Q: The target is a bacterial cupin domain-containing protein: MDEDVKIVPKGWGEERWLHNDEMYCGKLLIVLKDKNCSLHYHKLKTETFYIAKGHLRMEMCDLEHAQQEPPQIQEVFDMKEGDCILLTPGMVHRFTGIADETHIMEFSTQHFDEDSYRIVKGS
The starting nanobody is: QVQLQESGGGLVQAGGSLRLSCAASGIPFGFSNLAWYRQTPGKQRERIAIIYNNHLEFYVDSVKGRFTISRDDAKNTMYLQMNSLIPEDTAVYYCNLWALIGGEIEEFWGRGTQVTVSS

Modelled complex:
């Protein structure tokens, strides 16, 4: 029995793709301390982040604020083990690892690489 | 079918208070994010408060300390407590949520309720 988890290296850690098809997507995101993903949004994807381990900082804003120069963050908050947040299309977000290693379980609709709209590059 | 019904708007003197309610039917709030927007004539609709599925609350600066968003998931109702109202708060207030319907994410809006703050 072959079960392949796709590992995708990132400047901030890695993604482990558990599943991705037209019905749903599941990923484990491993975020290193002081590393961040891009400030980005999706037009199609709806996703839930659940913090399985560690401590994450979230920065969020709407598209109007993201398109200002410089982008204007509206919301900054921390997420710890057991915390959960729903991210819907058009919600611009960036996460930063606070603990040495933070694990995010991502549950979402189908992921497409072309559905990621980057505002600011990550680590 | 998801429907949003707003109540609690009206005319109030400056310095007064109002409590807006938004009841949803057709979907339990569950894991939804809920928001209040407002709009004055000739301007874009502005999100003034949001309460996330994890119950974190955020506000734009113009209403911080005066407005409080809350949710009662058991009643499928969210609220906006508006204190220390000023004439600049005069607007149509809309409730907003996103729901997954038949495998697709959709955004829903209430009809809006007028709030008028007189000096």
């Amino acid at each position: 029995m072959d079960e392949d988890v796709k590992i995708v290296p990132k400047g901030w850690g890695e993604e482990r793709w558990l599943h991705n098809d037209e019905m749903y997507c599941g990923k484990l995101l491993i975020v290193l301390k002081d590393k961040n993903c891009s400030l980005h949004y999706h037009k199609l994807k709806t996703e839930t982040f659940y913090i399985a381990k560690g401590h994450l900082r979230m920065e969020m804003c709407d598209l109007e604020h993201a398109q200002q120069e410089p982008p204007q963050i509206q919301e900054v908050f921390d997420m710890k083990e057991g915390d959960c947040i729903l991210l819907t299309p058009g919600m611009v977000h960036r996460f930063t690892g606070i603990a040495d290693e933070t694990h995010i379980m991502e549950f979402s609709t189908q992921h497409f690489d072309e559905d990621s709209y980057r505002i600011v590059k990550g680590s | 079918q998801v429907q949003l019904q707003e109540s609690g708007g009206g005319l109030v003197q400056a310095g007064g208070s109002l409590r807006l309610s938004c009841a949803a039917s057709g979907i339990p709030f569950g894991f939804s994010n809920l928001a209040w927007y407002r709009q004055t004539p000739g301007k874009q609709r502005e999100r003034i408060a949001i309460i996330y599925n994890n119950h974190l609350e955020f506000y734009v600066d113009s209403v911080k300390g005066r407005f409080t968003i809350s949710r009662d998931d058991a009643k499928n109702t969210m609220y906006l407590q508006m204190n220390s109202l000023i004439p600049e708060d005069t607007a149509v207030y809309y409730c907003n949520l996103w729901a997954l319907i038949g495998g697709e994410i959709e955004e829903f809006w209430g009809r809006g309720t007028q709030v008028t703050v007189s000096s």

A: Every structure and binding outcome discussed here is a computational prediction, not a measurement.

Q: Numbering each chain sequentially, the first candidate gives the binder N33F in CDR1, Y52M and L56K in CDR2, and I105F in CDR3. The starting design has no reliable placement, so the old contacts are unknown. Is this an improvement or a regression?

A: A predicted regression. Its placement is uncertain too, so contacts cannot explain why.

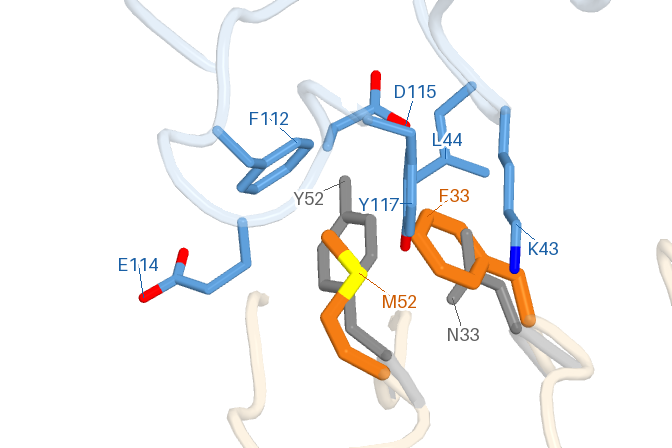
Y52M and N33F near target K43, L44, F112, E114, D115 and Y117, with the old binder laid onto the new pose, old side chains gray, new ones orange and target residues blue. Dashes in these pictures mark polar contacts in a single prediction; the text goes by what most predictions agree on, which may be fewer bonds.

Q: Does F58W, in CDR2, make it bind more tightly than the starting design?

A: No, less tightly, according to the prediction. Neither version has contacts dependable enough to interpret.

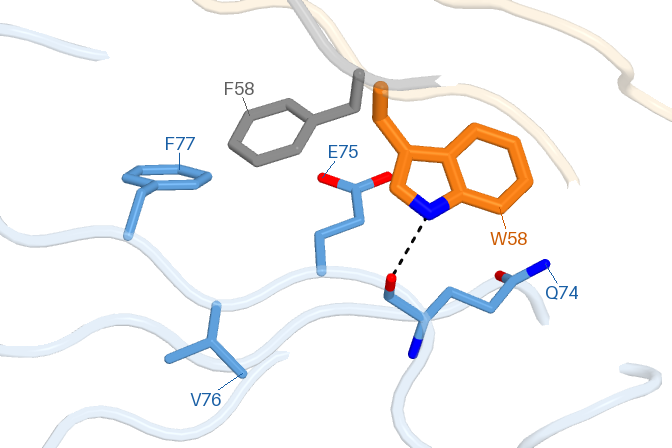
F58W beside target Q74, E75, V76 and F77.

Q: Would Y52P with N53Y, both in CDR2, hurt how the binder sticks?

A: Yes, the pair is predicted to hurt. Proline restricts the backbone, but without a credible complex the cause stays open. The starting design remains the incumbent.

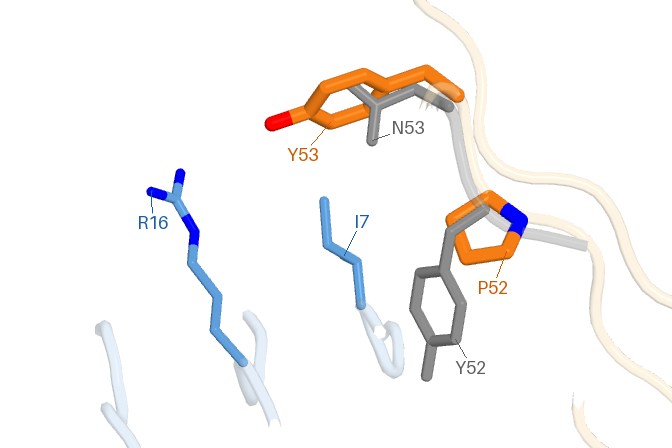
Y52P and N53Y near target I7 and R16, with the old binder laid onto the new pose.

Q: After N54G, also in CDR2, does the binder attach better than before?

A: Yes, it is predicted to attach far better, and this becomes the incumbent. The binder now has a well-defined position against the target's strands. G54 only grazes target C84, so the benefit is probably indirect: glycine may allow a turn, or remove an obstruction, that lets its neighbours settle.

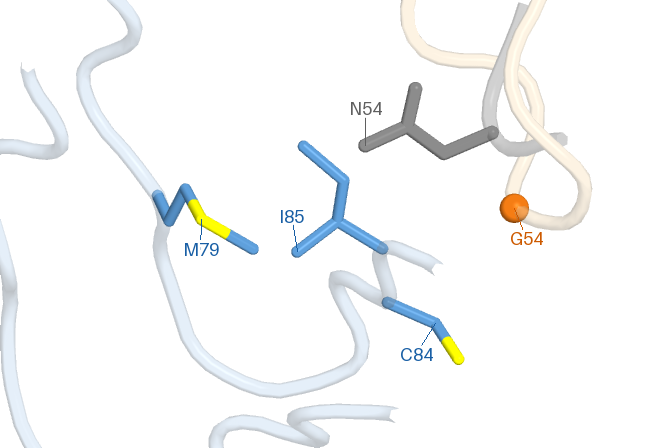
N54G beside target M79, C84 and I85.

Q: In CDR2, Y52 rests on target M60, F77 and I85 and hydrogen-bonds to E75, while binder E57 brushes target F77. Is Y52F with E57Y an improvement or a regression?

A: A large predicted regression, with no dependable placement. Phenylalanine lacks the hydroxyl that can bond to target E75, a plausible cause, although E57Y may share the blame.

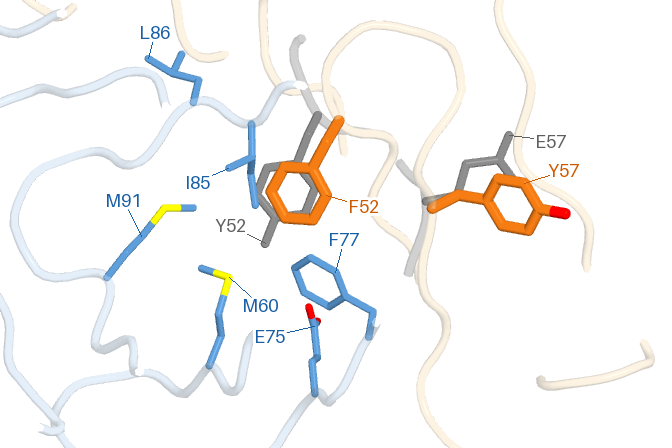
Y52F and E57Y with target M60, E75, F77 and I85.

Q: I105 in CDR3 lies against target T46, T88 and P89. Does the I105F candidate bind more tightly than the incumbent?

A: No, less tightly in the model. F105 keeps target T46 and T88 but loses P89, and binder N53 loses its hydrogen bond to the backbone of target L86. The larger ring may shift the binder on this surface.

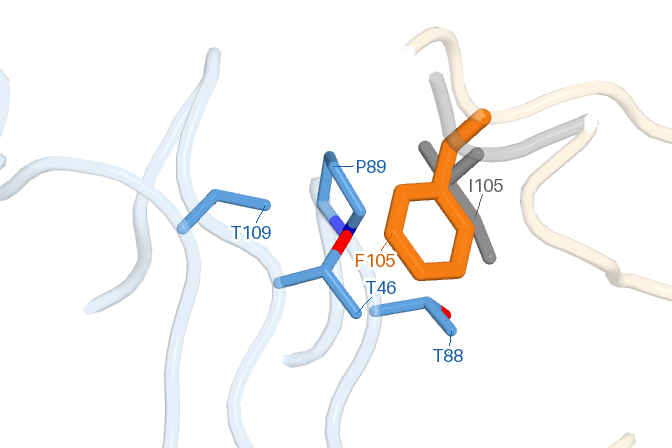
I105F with target T46, T88, P89 and T109.

Q: L56 in CDR2 nestles against target F77, M79 and I85. Would L56K hurt?

A: Yes, it is predicted to hurt badly, leaving the binder's position unresolved. In this background, trading leucine for a charged side chain may cost too much hydrophobic contact.

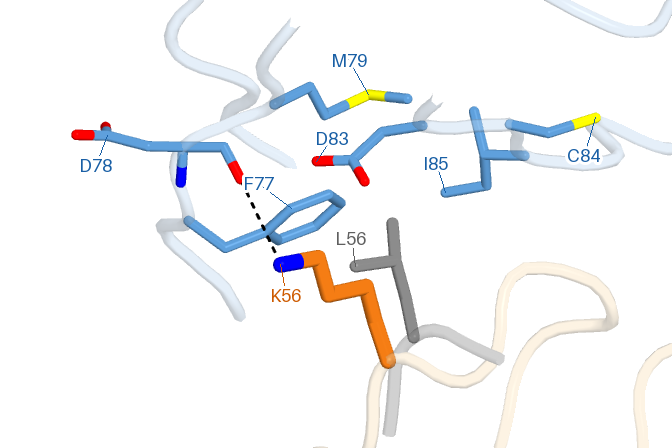
L56K with target F77, D78, M79, D83 and I85.

Q: The next candidate combines F29I, L56K, W98Q and I105F. F29 in CDR1 has no consistent target contact, W98 in CDR3 leans on target T88, and L56 and I105 sit as just described. Does the binder attach better?

A: Yes, it is expected to attach better, and all four substitutions enter the incumbent. K56 touches target F77, hydrogen-bonds to the D78 backbone and forms a salt bridge with D83. Q98 both touches and hydrogen-bonds to target T88, F105 covers target T88 and P89, and I29 still lacks a steady partner. Binder L100 gains target T109, while Y52 loses target F77.

The new polar bonds may help, but no single substitution can take the credit. L56K and I105F each fare worse alone, so their effects may depend on the changes around them.

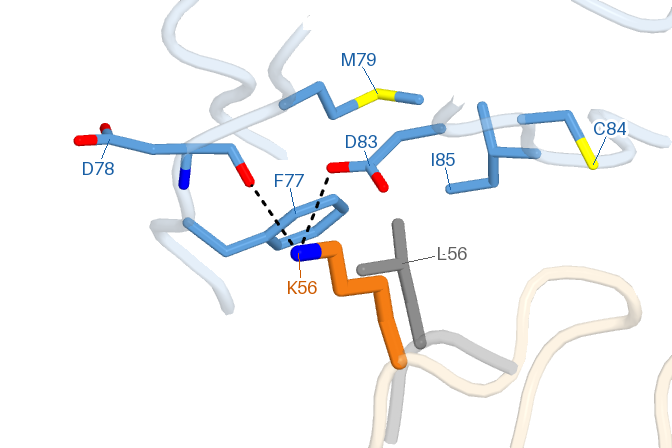
L56K with target F77, D78, M79 and D83.

Q: Y52 now contacts target M60, I85 and M91 and bonds to E75, which binder F58 also touches. Is Y52R with F58N an improvement or a regression?

A: A large regression in the prediction, with no trustworthy complex. Removing two aromatic rings probably strips away much of CDR2's packing surface, though their separate effects are unknown.

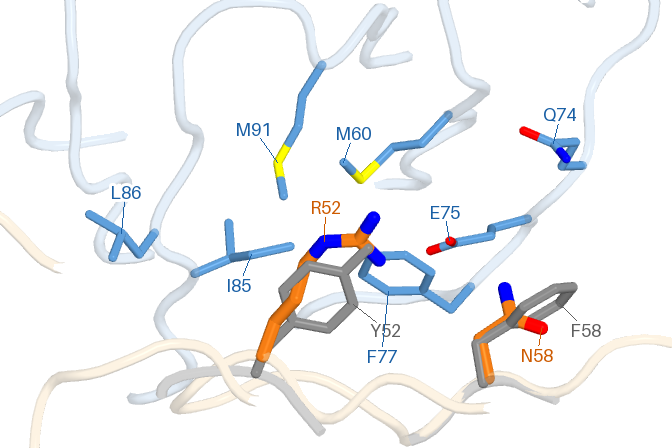
Y52R and F58N laid onto the earlier design's pose, near target M60, E75, I85 and M91.

Q: L100 in CDR3 sits against target T46 and T109. Does L100M give tighter binding?

A: No, predicted binding is weaker. Methionine reaches the same two threonines, so the contacts do not explain the loss. Its more flexible chain may be costlier to hold still.

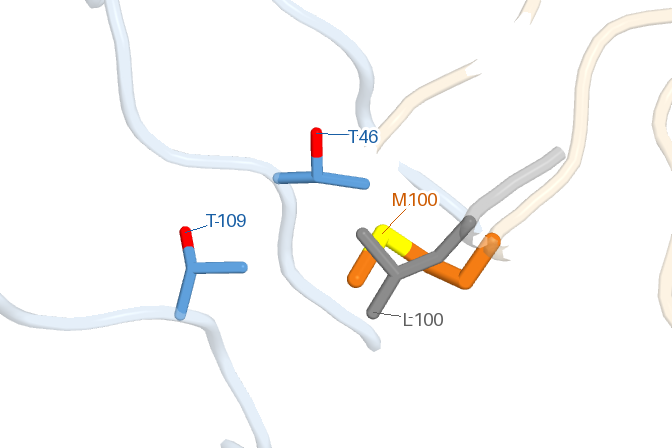
L100M beside target T46 and T109.

Q: N33 in CDR1 touches target L86 and hydrogen-bonds to its backbone. Would N33M hurt?

A: Yes, it is predicted to hurt greatly, and the binder has no clear placement. Methionine lacks asparagine's amide, which suggests that the backbone bond matters.

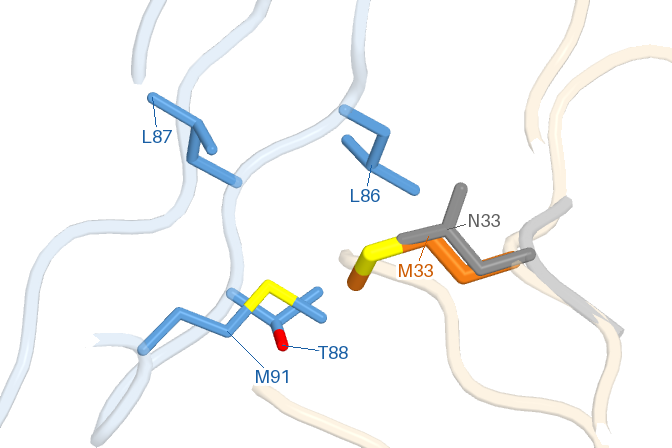
N33M laid onto the earlier design's pose, near target L86, L87, T88 and M91.

Q: N33Q keeps an amide at that same position beside target L86. Does the binder attach better than the incumbent?

A: No, it is modelled as attaching far less well, again without a settled position. Glutamine is one methylene longer, so the site seems to need asparagine's short reach as well as its chemistry.

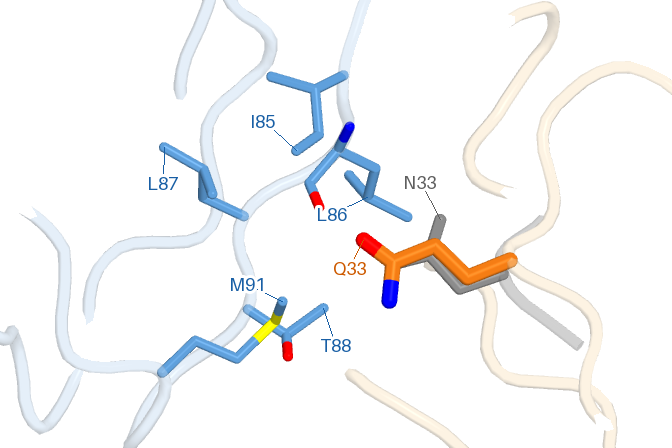
N33Q with target I85, L86, L87, T88 and M91.

Q: In CDR3, Q98 bonds to target T88, and L100 meets target T46 and T109. Is Q98R with L100I an improvement or a regression?

A: A large computed regression. R98 only skims target L86 and T88, without the hydrogen bond, and I100 keeps target T46 but loses T109. Arginine may be too long and isoleucine may branch too near the backbone; either could account for the decline.

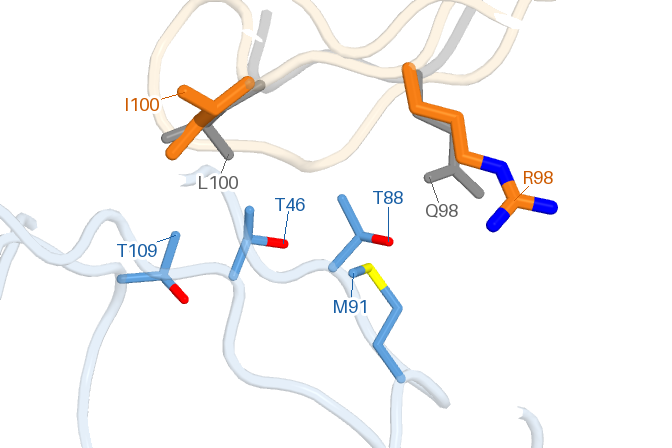
Q98R and L100I with target T46, T88, M91 and T109.

Q: Consider Y52R, N53R, L100R and F105P together. N53 contacts target I85 and L86 and bonds to the L86 backbone. Y52 sits by target M60, E75, I85 and M91, L100 by target T46 and T109, and F105 by target T88 and P89. Does this candidate bind more tightly?

A: No, far less tightly, by prediction. R52 keeps target M60 and I85 and forms a salt bridge with E75. R100 hydrogen-bonds to target T46 and the L44 backbone while touching T109, and binder N33 gains target M91. However, R53 merely touches target L86, P105 retains only target P89, and binder K56 loses its bond to target D78. The new polar contacts apparently cannot repay the lost backbone bonds and aromatic packing.

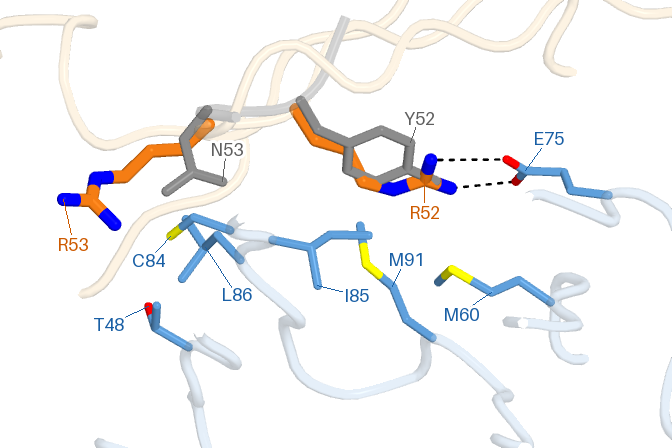
Y52R and N53R with target M60, E75, I85 and L86.

Q: F105 lies over target T88 and P89. Would F105D hurt how the binder sticks?

A: Yes, severe harm is predicted, and no convincing arrangement emerges. A short, charged aspartate is probably a poor partner for the proline ring and the threonine methyl group.

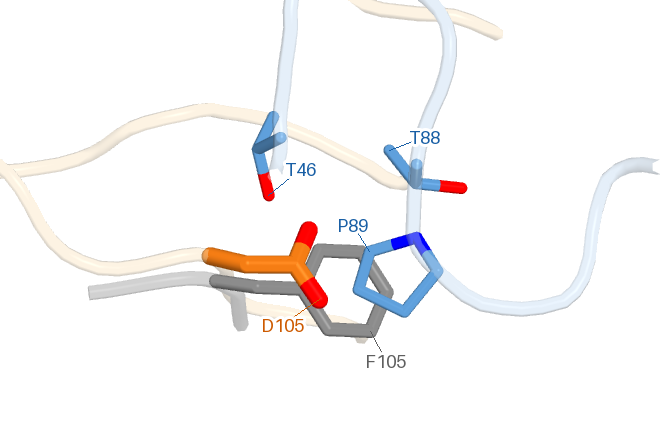
F105D beside target T46, T88 and P89.

Q: S32 in CDR1 lightly touches target L86, and I50 in CDR2 just reaches target E75 and M91. After S32D with I50L, does the binder attach better?

A: No, it is expected to attach far less well, with its placement in doubt. Such faint contacts explain little. The added charge or altered packing beneath CDR2 might disturb neighbouring residues.

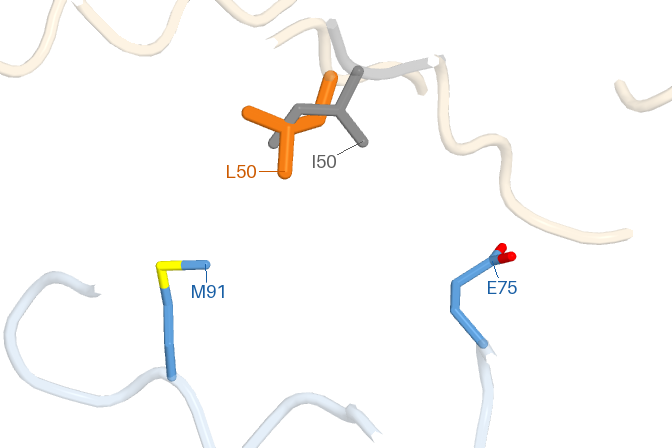
I50L beside target E75 and M91.

Q: F58 in CDR2 rests on target E75, and A99 in CDR3 grazes target L86. Is F58W with A99G an improvement or a regression?

A: A large predicted improvement, and both join the incumbent. W58 stays against target E75 and adds a hydrogen bond to the Q74 backbone, presumably through the indole NH that phenylalanine lacks. G99 has no regular target contact. Binder Y52 regains target F77, and K56 picks up target M79.

Glycine may let CDR3 relax while tryptophan secures CDR2. The credit belongs to the pair, particularly since F58W alone is unfavourable in the starting design.

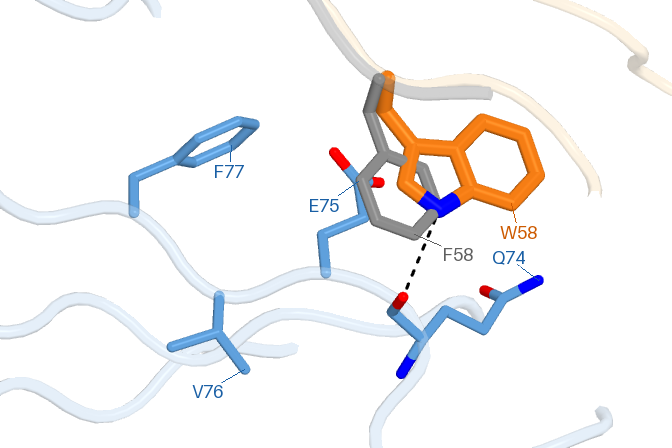
F58W with target Q74, E75, V76 and F77.

Q: Now take N33F, Y52M, G54N and W58N. N33 bonds to target L86, Y52 to target E75 amid its hydrophobic contacts, and W58 to target Q74, while G54 brushes target C84. Does this candidate bind more tightly than the incumbent?

A: No, predicted binding is far weaker, and the binder cannot be placed reliably. Three hydrogen-bonding side chains are replaced and the helpful glycine is reversed, so several losses probably add up.

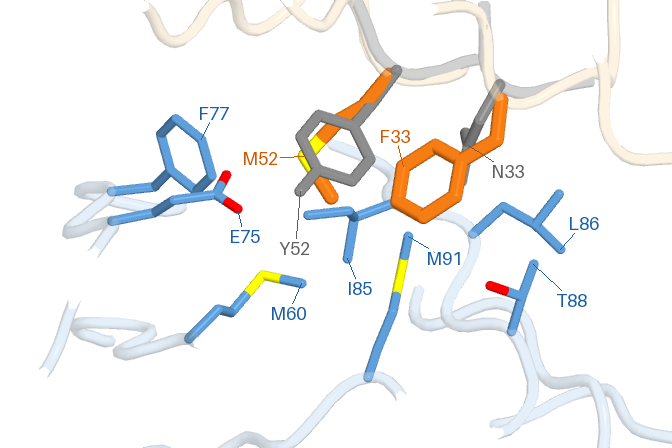
Y52M and N33F laid onto the earlier design's pose, near target M60, E75, F77, I85, L86 and M91.

Q: Which design is best overall?

A: The one carrying F29I, N54G, L56K, F58W, W98Q, A99G and I105F. It is predicted to bind far better than the start, with a confidently modelled interface.
Its sequence is: QVQLQESGGGLVQAGGSLRLSCAASGIPIGFSNLAWYRQTPGKQRERIAIIYNGHKEWYVDSVKGRFTISRDDAKNTMYLQMNSLIPEDTAVYYCNLQGLIGGEFEEFWGRGTQVTVSS

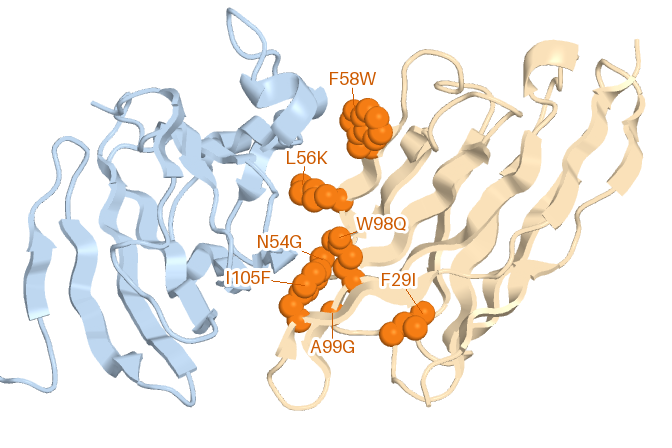
The whole final complex, with the target pale blue, the binder pale orange and side chains that differ from the start as orange spheres.

Q: What does this target want from a binder?

A: The predictions favor packing against its strands, supported by precisely placed hydrogen bonds. In CDR2, they favor tyrosine at 52, with its ring on target M60, F77, I85 and M91 and a bond to E75, and glycine at 54, the only substitution that helps when made alone. Short amides at binder 33 and 53 bond to the backbone of target L86.

Around that core, binder W58 bonds to the backbone of target Q74, framework R47 pairs with target E75, and binder K56 reaches target D78 and D83. In CDR3, the models favor glutamine at 98 for target T88, leucine at 100 for target T46 and T109, and a hydrophobic side chain at 105 for target T88 and P89. Binder K56, W58 and F105 are supported only in combination with other substitutions.

The predictions argue against longer side chains at binder 33, methionine at 100, aspartate at 105, and combinations that replace Y52 or bring arginines into these contact loops, even when they add a salt bridge.